Editing a nanobody against ferrous iron transport protein A

The target is ferrous iron transport protein A from a Flavobacteriaceae bacterium.

Target sequence: MKKLSQLKVGERATIASFEEDAVPVKLLELGCLPGNQIVLHSIAPLKDPICVELEGSQIAIRRETAVRIFVETV

Starting nanobody, numbered sequentially rather than by an antibody scheme: QVQLQESGGGLVQPGGSLRLSCAASGSFSSIYYRGWYRQDPGKGRELVALILGDGMRKYAGSVKGRFTISRDNAKNTVYLEMSSLKPEDTAVYYCNAKVRLLDGSREEFWGQGTQVTVSS

Predicted starting complex, target first:
Amino acid sequence: MKKLSQLKVGERATIASFEEDAVPVKLLELGCLPGNQIVLHSIAPLKDPICVELEGSQIAIRRETAVRIFVETV
Amino acid sequence: QVQLQESGGGLVQPGGSLRLSCAASGSFSSIYYRGWYRQDPGKGRELVALILGDGMRKYAGSVKGRFTISRDNAKNTVYLEMSSLKPEDTAVYYCNAKVRLLDGSREEFWGQGTQVTVSS
């Protein structure tokens, strides 16, 4: 179990859990939910935000959110 | 392998209340989340409410304070209590679940949808 912020580019993981109020409703709608796969696509300069692939979409996630999302790697 | 059946939709006056139910049947080992989405014609599905496996509940801002999600694990049923309904709440409501199946695969299931119409 690691934080989403700890993934390396190209790494695939399954969302396991997140802290209460960590994930905005907009990200929940895009599929940032337990049981869904997430792939780290790229990391912006200064390591914030990260760009992930989630349910077929590429989405930017702020580091402050990513450190509160827990994932399981394959 | 899993079927979701919604009920409780209908026509209601503004300010009224409805209770939606979603019963799950079939074989699965665990549930990652269950919830409700709604859809207007020509738009994608919008999240309404979720309840996660650990009991955490989430609501869209547009419904917070008016809608309540709950579950009855003994009946494999999730509910959406809707109050202070507005014409903007008119939509087809779909229940949804993400589950781990008995073979370990992770699958998402959707109900057939139930119409909620709020009009004077």
């Amino acid at each position: 179990m690691k934080k989403l912020s700890q993934l390396k580019v190209g790494e695939r993981a399954t969302i396991a859990s997140f802290e209460e109020d960590a994930v905005p409703v907009k990200l929940l709608e895009l599929g940032c939910l337990p049981g869904n796969q997430i792939v780290l696509h790229s990391i912006a300069p200064l390591k914030d935000p990260i760009c992930v692939e989630l349910e077929g979409s590429q989405i930017a996630i702020r580091r402050e959110t990513a450190v509160r999302i827990f994932v399981e790697t394959v | 392998q899993v079927q979701l059946q919604e009920s409780g939709g209908g026509l209601v006056q503004p300010g009224g209340s409805l209770r939606l139910s979603c019963a799950a049947s079939g074989s699965f080992s665990s549930i990652y989340y269950r919830g409700w989405y709604r859809q207007d014609p020509g738009k994608g599905r919008e999240l309404v409410a979720l309840i996660l496996g650990d009991g955490m509940r989430k609501y869209a801002g547009s419904v917070k304070g008016r809608f309540t999600i709950s579950r009855d694990n003994a009946k494999n049923t999730v509910y959406l209590e809707m109050s202070s309904l507005k014409p903007e709440d008119t939509a087809v409501y779909y229940c949804n679940a993400k589950v781990r199946l008995l073979d370990g695969s992770r699958e998402e299931f959707w109900g057939q949808g139930t119409q909620v119409t709020v009009s004077s």

All structures and changes in binding described here are computed predictions, and none has been checked by experiment.

The first step makes three edits to the nanobody: Y33R, L50G and M56F. Its Tyr33, in CDR1, rests against target Leu33 and Pro34, while in CDR2 its Leu50 touches target Leu33 and its Met56 touches target Phe18 and Glu20. The variant ranks far worse than the starting design, which remains the current lead. It cannot be placed reliably on the target. Lost nonpolar packing around target Leu33 is a plausible cause, but the effects of the three edits cannot be separated.

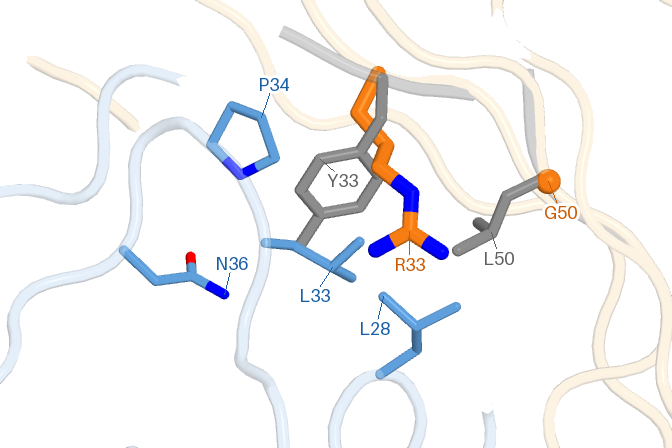
Y33R and L50G are overlaid on the earlier design's pose near target Leu28, Leu33, Pro34 and Asn36, with old side chains in gray, new ones in orange and target residues in blue. These views use one predicted model apiece and draw its polar contacts as dashes; the description keeps to bonds found in a majority of the models.

The next step, Y33M, changes only the binder tyrosine that lies against target Leu33 and Pro34. Predicted affinity decreases sharply, and no dependable binding geometry emerges. Methionine is hydrophobic but flexible and has no ring, which suggests that nonpolar character alone is not enough here.

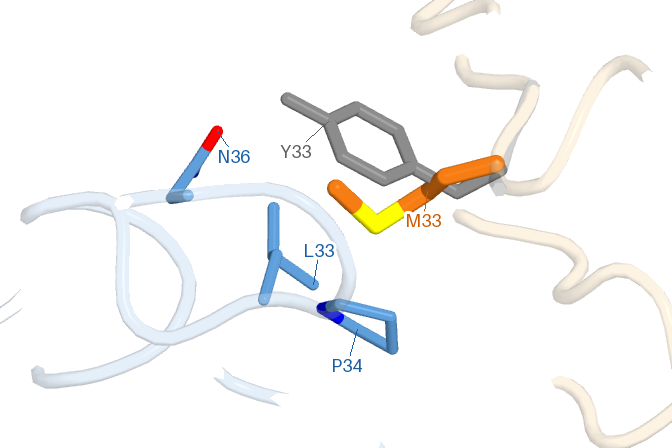
Y33M is superimposed on the earlier design's pose beside target Leu33, Pro34 and Asn36.

Y33F keeps the ring that meets target Leu33 and Pro34 and removes only its hydroxyl. This variant also ranks far worse, and its position on the target is uncertain. The hydroxyl therefore seems to matter, although the starting design's contacts do not show why.

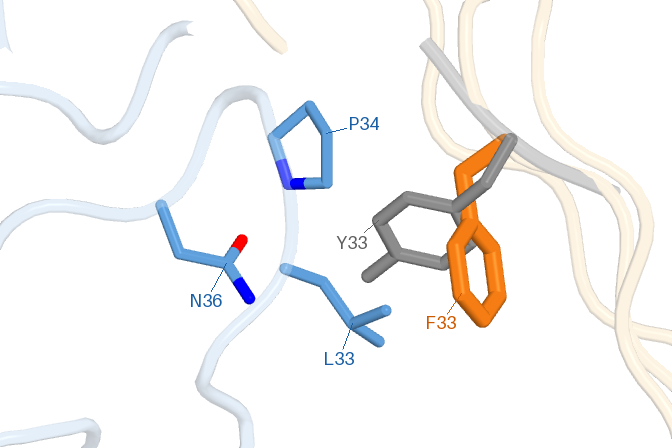
Y33F is laid onto the earlier design's pose, with target Leu33, Pro34 and Asn36 drawn.

The next step combines Y32F, K58V and E108K. Binder Tyr32 lies against target Pro34 and Gly35. Binder Lys58 forms a salt bridge with target Asp21 and touches target Leu28, and Glu108, in CDR3, sits near the similarly charged target Glu55. The modelled interface improves, and the variant becomes the current lead with all three edits.

Phe32 keeps the tyrosine's contacts, Val58 gives up the salt bridge but still touches target Leu28, and Lys108 forms a salt bridge with target Glu55. Turning repulsion into attraction is an appealing explanation, but no single edit can be credited from this comparison.

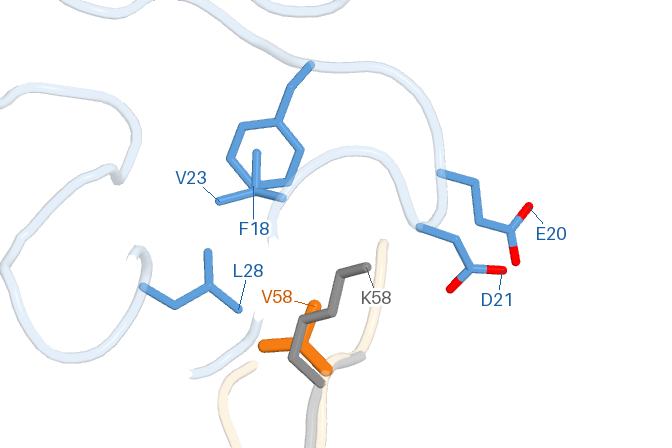
K58V is shown with target Phe18, Glu20, Asp21, Val23 and Leu28.

L52D places a carboxylate in CDR2, where binder Leu52 touches target Phe18 and Pro34. The design ranks far worse than the current lead and has no trustworthy bound arrangement. Burying a charge against these nonpolar rings would strip it of water without supplying a partner, which probably accounts for the loss.

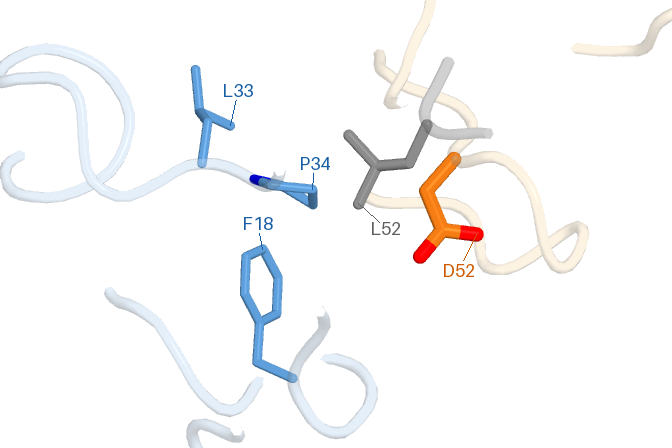
L52D appears beside target Phe18, Leu33 and Pro34.

K108F puts an aromatic ring in place of the binder lysine that pairs with target Glu55. Predicted affinity decreases, so Lys108 stays. Phe108 makes no lasting contact with the target, and the hydrogen bond from binder Arg106 to target Thr14 also disappears. The charge pair seems useful in itself and may help hold the neighboring part of CDR3 in position.

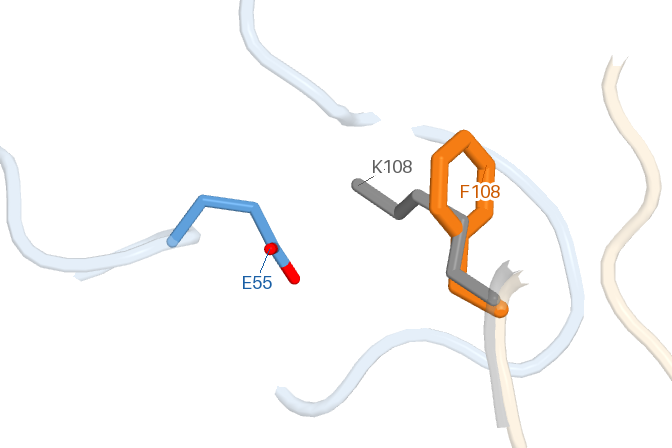
K108F is shown with target Glu55.

K98R exchanges one positive side chain for another in CDR3, where Lys98 touches target Gly35 and donates a hydrogen bond to target Asn36. The modelled interface deteriorates. Arg98 keeps the hydrogen bond but loses the contact with Gly35. Glycine lets a partner approach the backbone closely, and the slender lysine may fit there better than the broader arginine.

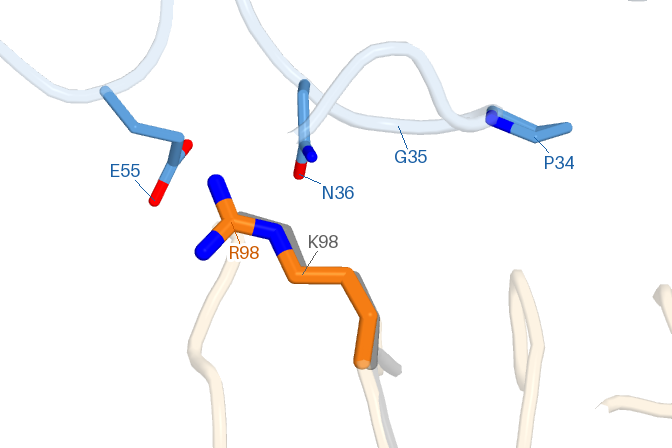
K98R is drawn with target Pro34, Gly35, Asn36 and Glu55.

K98E reverses the charge of the same binder lysine, next to target Gly35 and Asn36. This time predicted affinity decreases greatly, and the complex cannot be modelled with confidence. Glutamate is shorter, its carboxylate cannot donate a hydrogen bond, and it may be repelled by target Glu55. Together, the two substitutions suggest that both charge and shape count at this position.

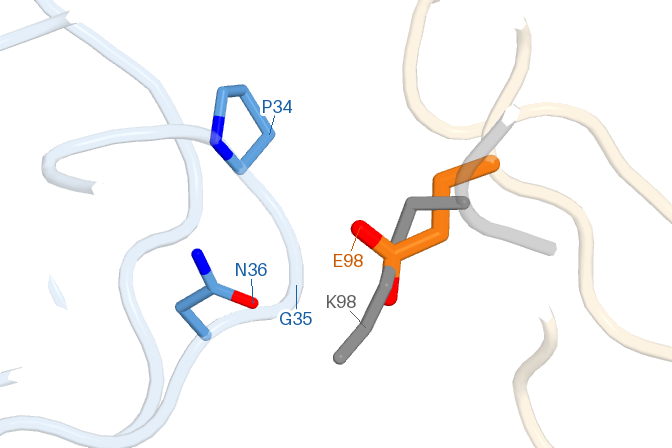
K98E is drawn with target Pro34, Gly35 and Asn36.

Y59F removes the hydroxyl from binder Tyr59, a CDR2 residue that only grazes target Val25. The ranking is essentially unchanged, and the current lead keeps its tyrosine. Phe59 makes the same marginal contact, so this hydroxyl probably contributes little to the interface.

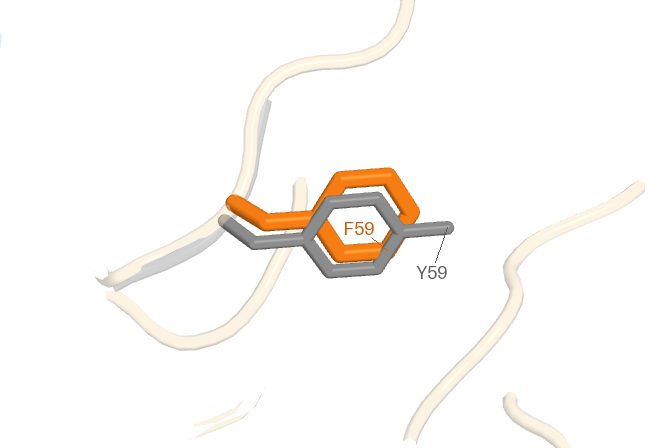
Y59F is shown with no target residue near enough to draw.

F32L, L52A and K98R come together in the next step. In the current lead, Phe32 touches target Pro34 and Gly35, Leu52 touches target Phe18 and Pro34, and Lys98 meets target Gly35 and Asn36. The combination ranks far worse and yields no reliable placement. K98R is already unfavorable alone. Shrinking two side chains around target Pro34 may add to the cost, though neither of those edits is isolated.

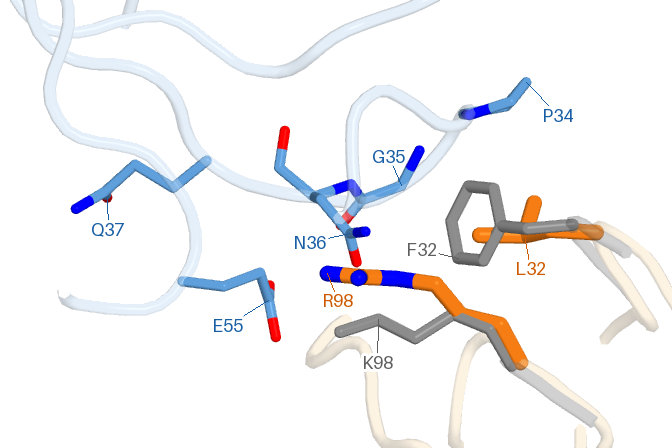
K98R and F32L are overlaid on the earlier design's pose near target Pro34, Gly35, Asn36, Gln37 and Glu55.

Y33E introduces an acid at binder Tyr33, which in the current lead rests against target Leu33. A large decrease in predicted affinity follows, with no well-defined complex. Glutamate is polar, as the tyrosine hydroxyl is, but it lacks the ring and would probably bring a charge up against a nonpolar side chain.

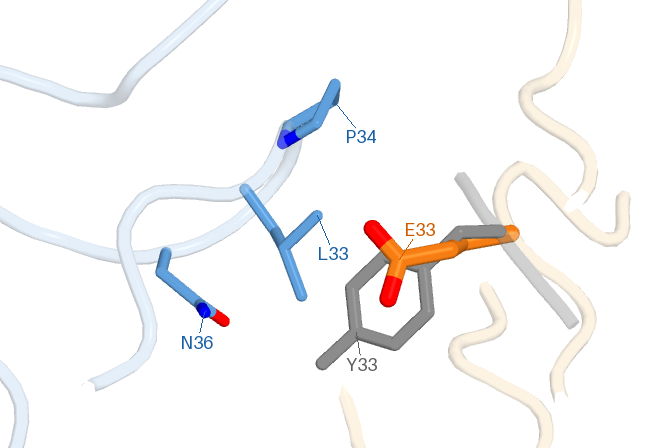
Y33E is superimposed on the earlier design's pose beside target Leu33, Pro34 and Asn36.

Y33I replaces that tyrosine with a branched hydrophobic residue opposite target Leu33. The variant ranks far worse, and again its placement is unresolved. Methionine, phenylalanine, glutamate and isoleucine each fare badly as single edits, so the position appears to need the ring and hydroxyl together.

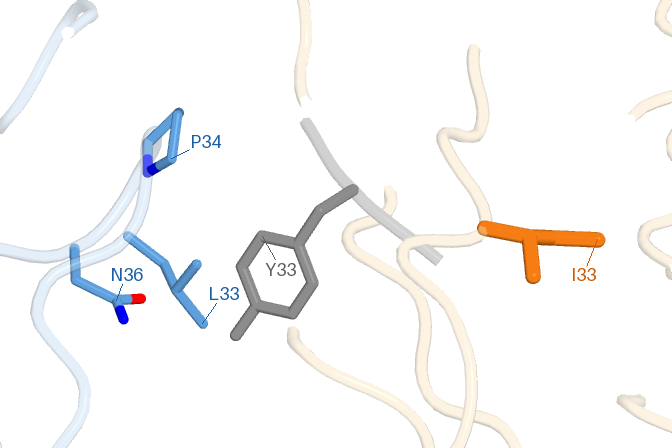
Y33I is laid onto the earlier design's pose, with target Leu33, Pro34 and Asn36 drawn.

The next step brings F32L, L52S and V58I. Binder Phe32 covers target Pro34 and Gly35, binder Leu52 meets target Phe18 and Pro34, and binder Val58 touches target Leu28. Predicted affinity decreases steeply, and none of the edits is kept. The model is too uncertain to reveal new contacts. A small, polar serine is probably a poor match for the nonpolar patch at target Phe18, but the other edits may share the responsibility.

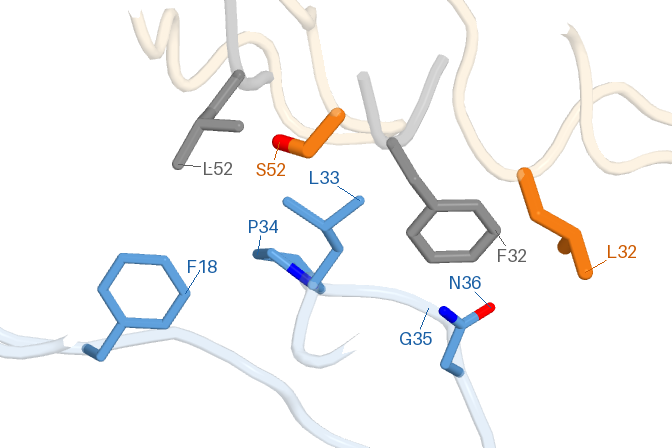
L52S and F32L appear with target Phe18, Leu33, Pro34, Gly35 and Asn36.

L50V shortens binder Leu50, which touches target Leu33, while keeping it hydrophobic. The design ranks better and becomes the current lead. Val50 still reaches Leu33, and the nanobody's framework residue Leu47 gains a contact with target Val25. The smaller side chain may let the neighboring binder surface settle closer to the target helix.

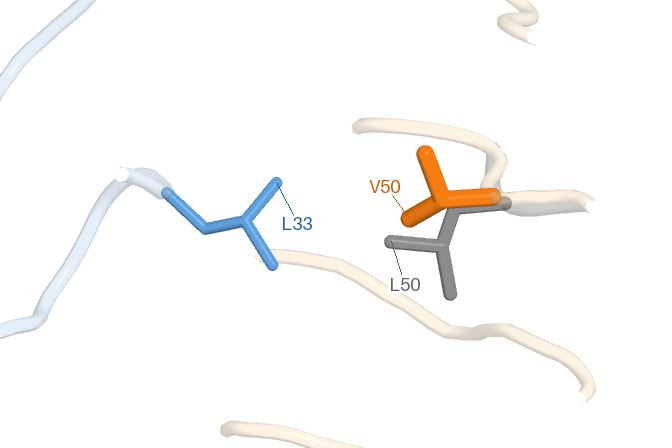
L50V is shown beside target Leu33.

R34T swaps a long, charged CDR1 residue for a short, neutral one. Binder Arg34 has no persistent contact with the target. Predicted affinity increases, and the edit joins the current lead. Thr34 makes no steady contact either, but its neighbor Tyr33 gains a hydrogen bond to target Asn36. The benefit is probably indirect, perhaps through a small shift in how the tyrosine is presented.

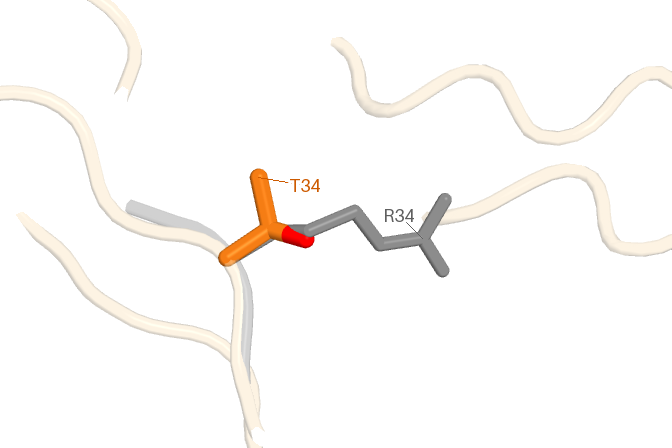
R34T is shown alone, since no target residue lies close enough to draw.

L52F enlarges the binder leucine that sits against target Phe18 and Pro34. The modelled interface deteriorates severely, so Leu52 is retained. Phe52 keeps both contacts and also reaches target Leu33, but binder Val50 loses its contact with that leucine and binder Tyr33 loses its hydrogen bond to target Asn36. The larger ring seems to crowd its neighbors, gaining a contact at the expense of the surrounding fit.

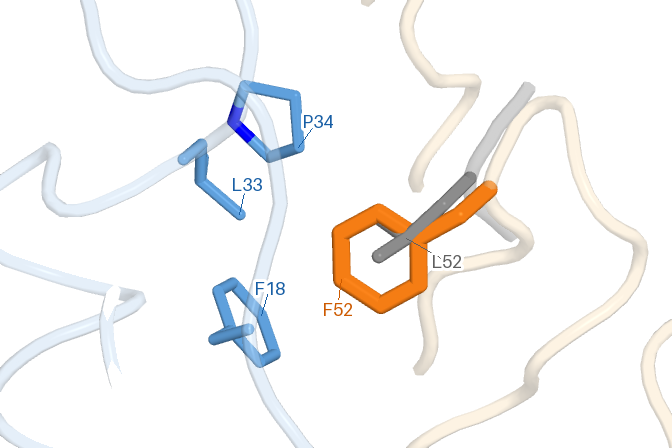
L52F is drawn with target Phe18, Leu33 and Pro34.

The best design overall carries Y32F, R34T, L50V, K58V and E108K. It ranks far better than the starting nanobody, and its interface is predicted with confidence.

Final sequence: QVQLQESGGGLVQPGGSLRLSCAASGSFSSIFYTGWYRQDPGKGRELVAVILGDGMRVYAGSVKGRFTISRDNAKNTVYLEMSSLKPEDTAVYYCNAKVRLLDGSREKFWGQGTQVTVSS

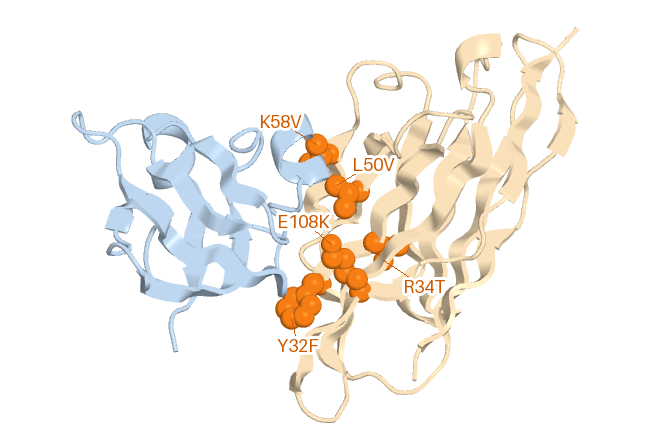
The whole final complex is shown with the target in pale blue, the binder in pale orange and the side chains that differ from the start as orange spheres.

The predictions favor a binder that closely fits the target stretch from Leu33 to Asn36 and the adjacent Phe18. On the binder, that means tyrosine at position 33 for packing and a hydrogen bond to target Asn36, a medium-sized hydrophobic leucine at 52, and a compact valine at 50. An aromatic ring at 32 covers target Pro34 and Gly35, and threonine is preferred to arginine at 34, apparently in a supporting role. Binder Leu47 and Val58 extend the packing to target Leu28, and binder Met56 to target Phe18 and Glu20, although no single edit tests these three positions.

The predictions also favor positive side chains in CDR3: Lys98 at target Gly35 and Asn36, and Lys108 opposite target Glu55. The unedited binder Arg106 adds hydrogen bonds to target Thr14 and the backbone of target Gly35. The changes to avoid in the binder are replacing Tyr33, putting an acid or a bulky ring at 52, exchanging Lys98 even for arginine, and giving up the positive charge at 108.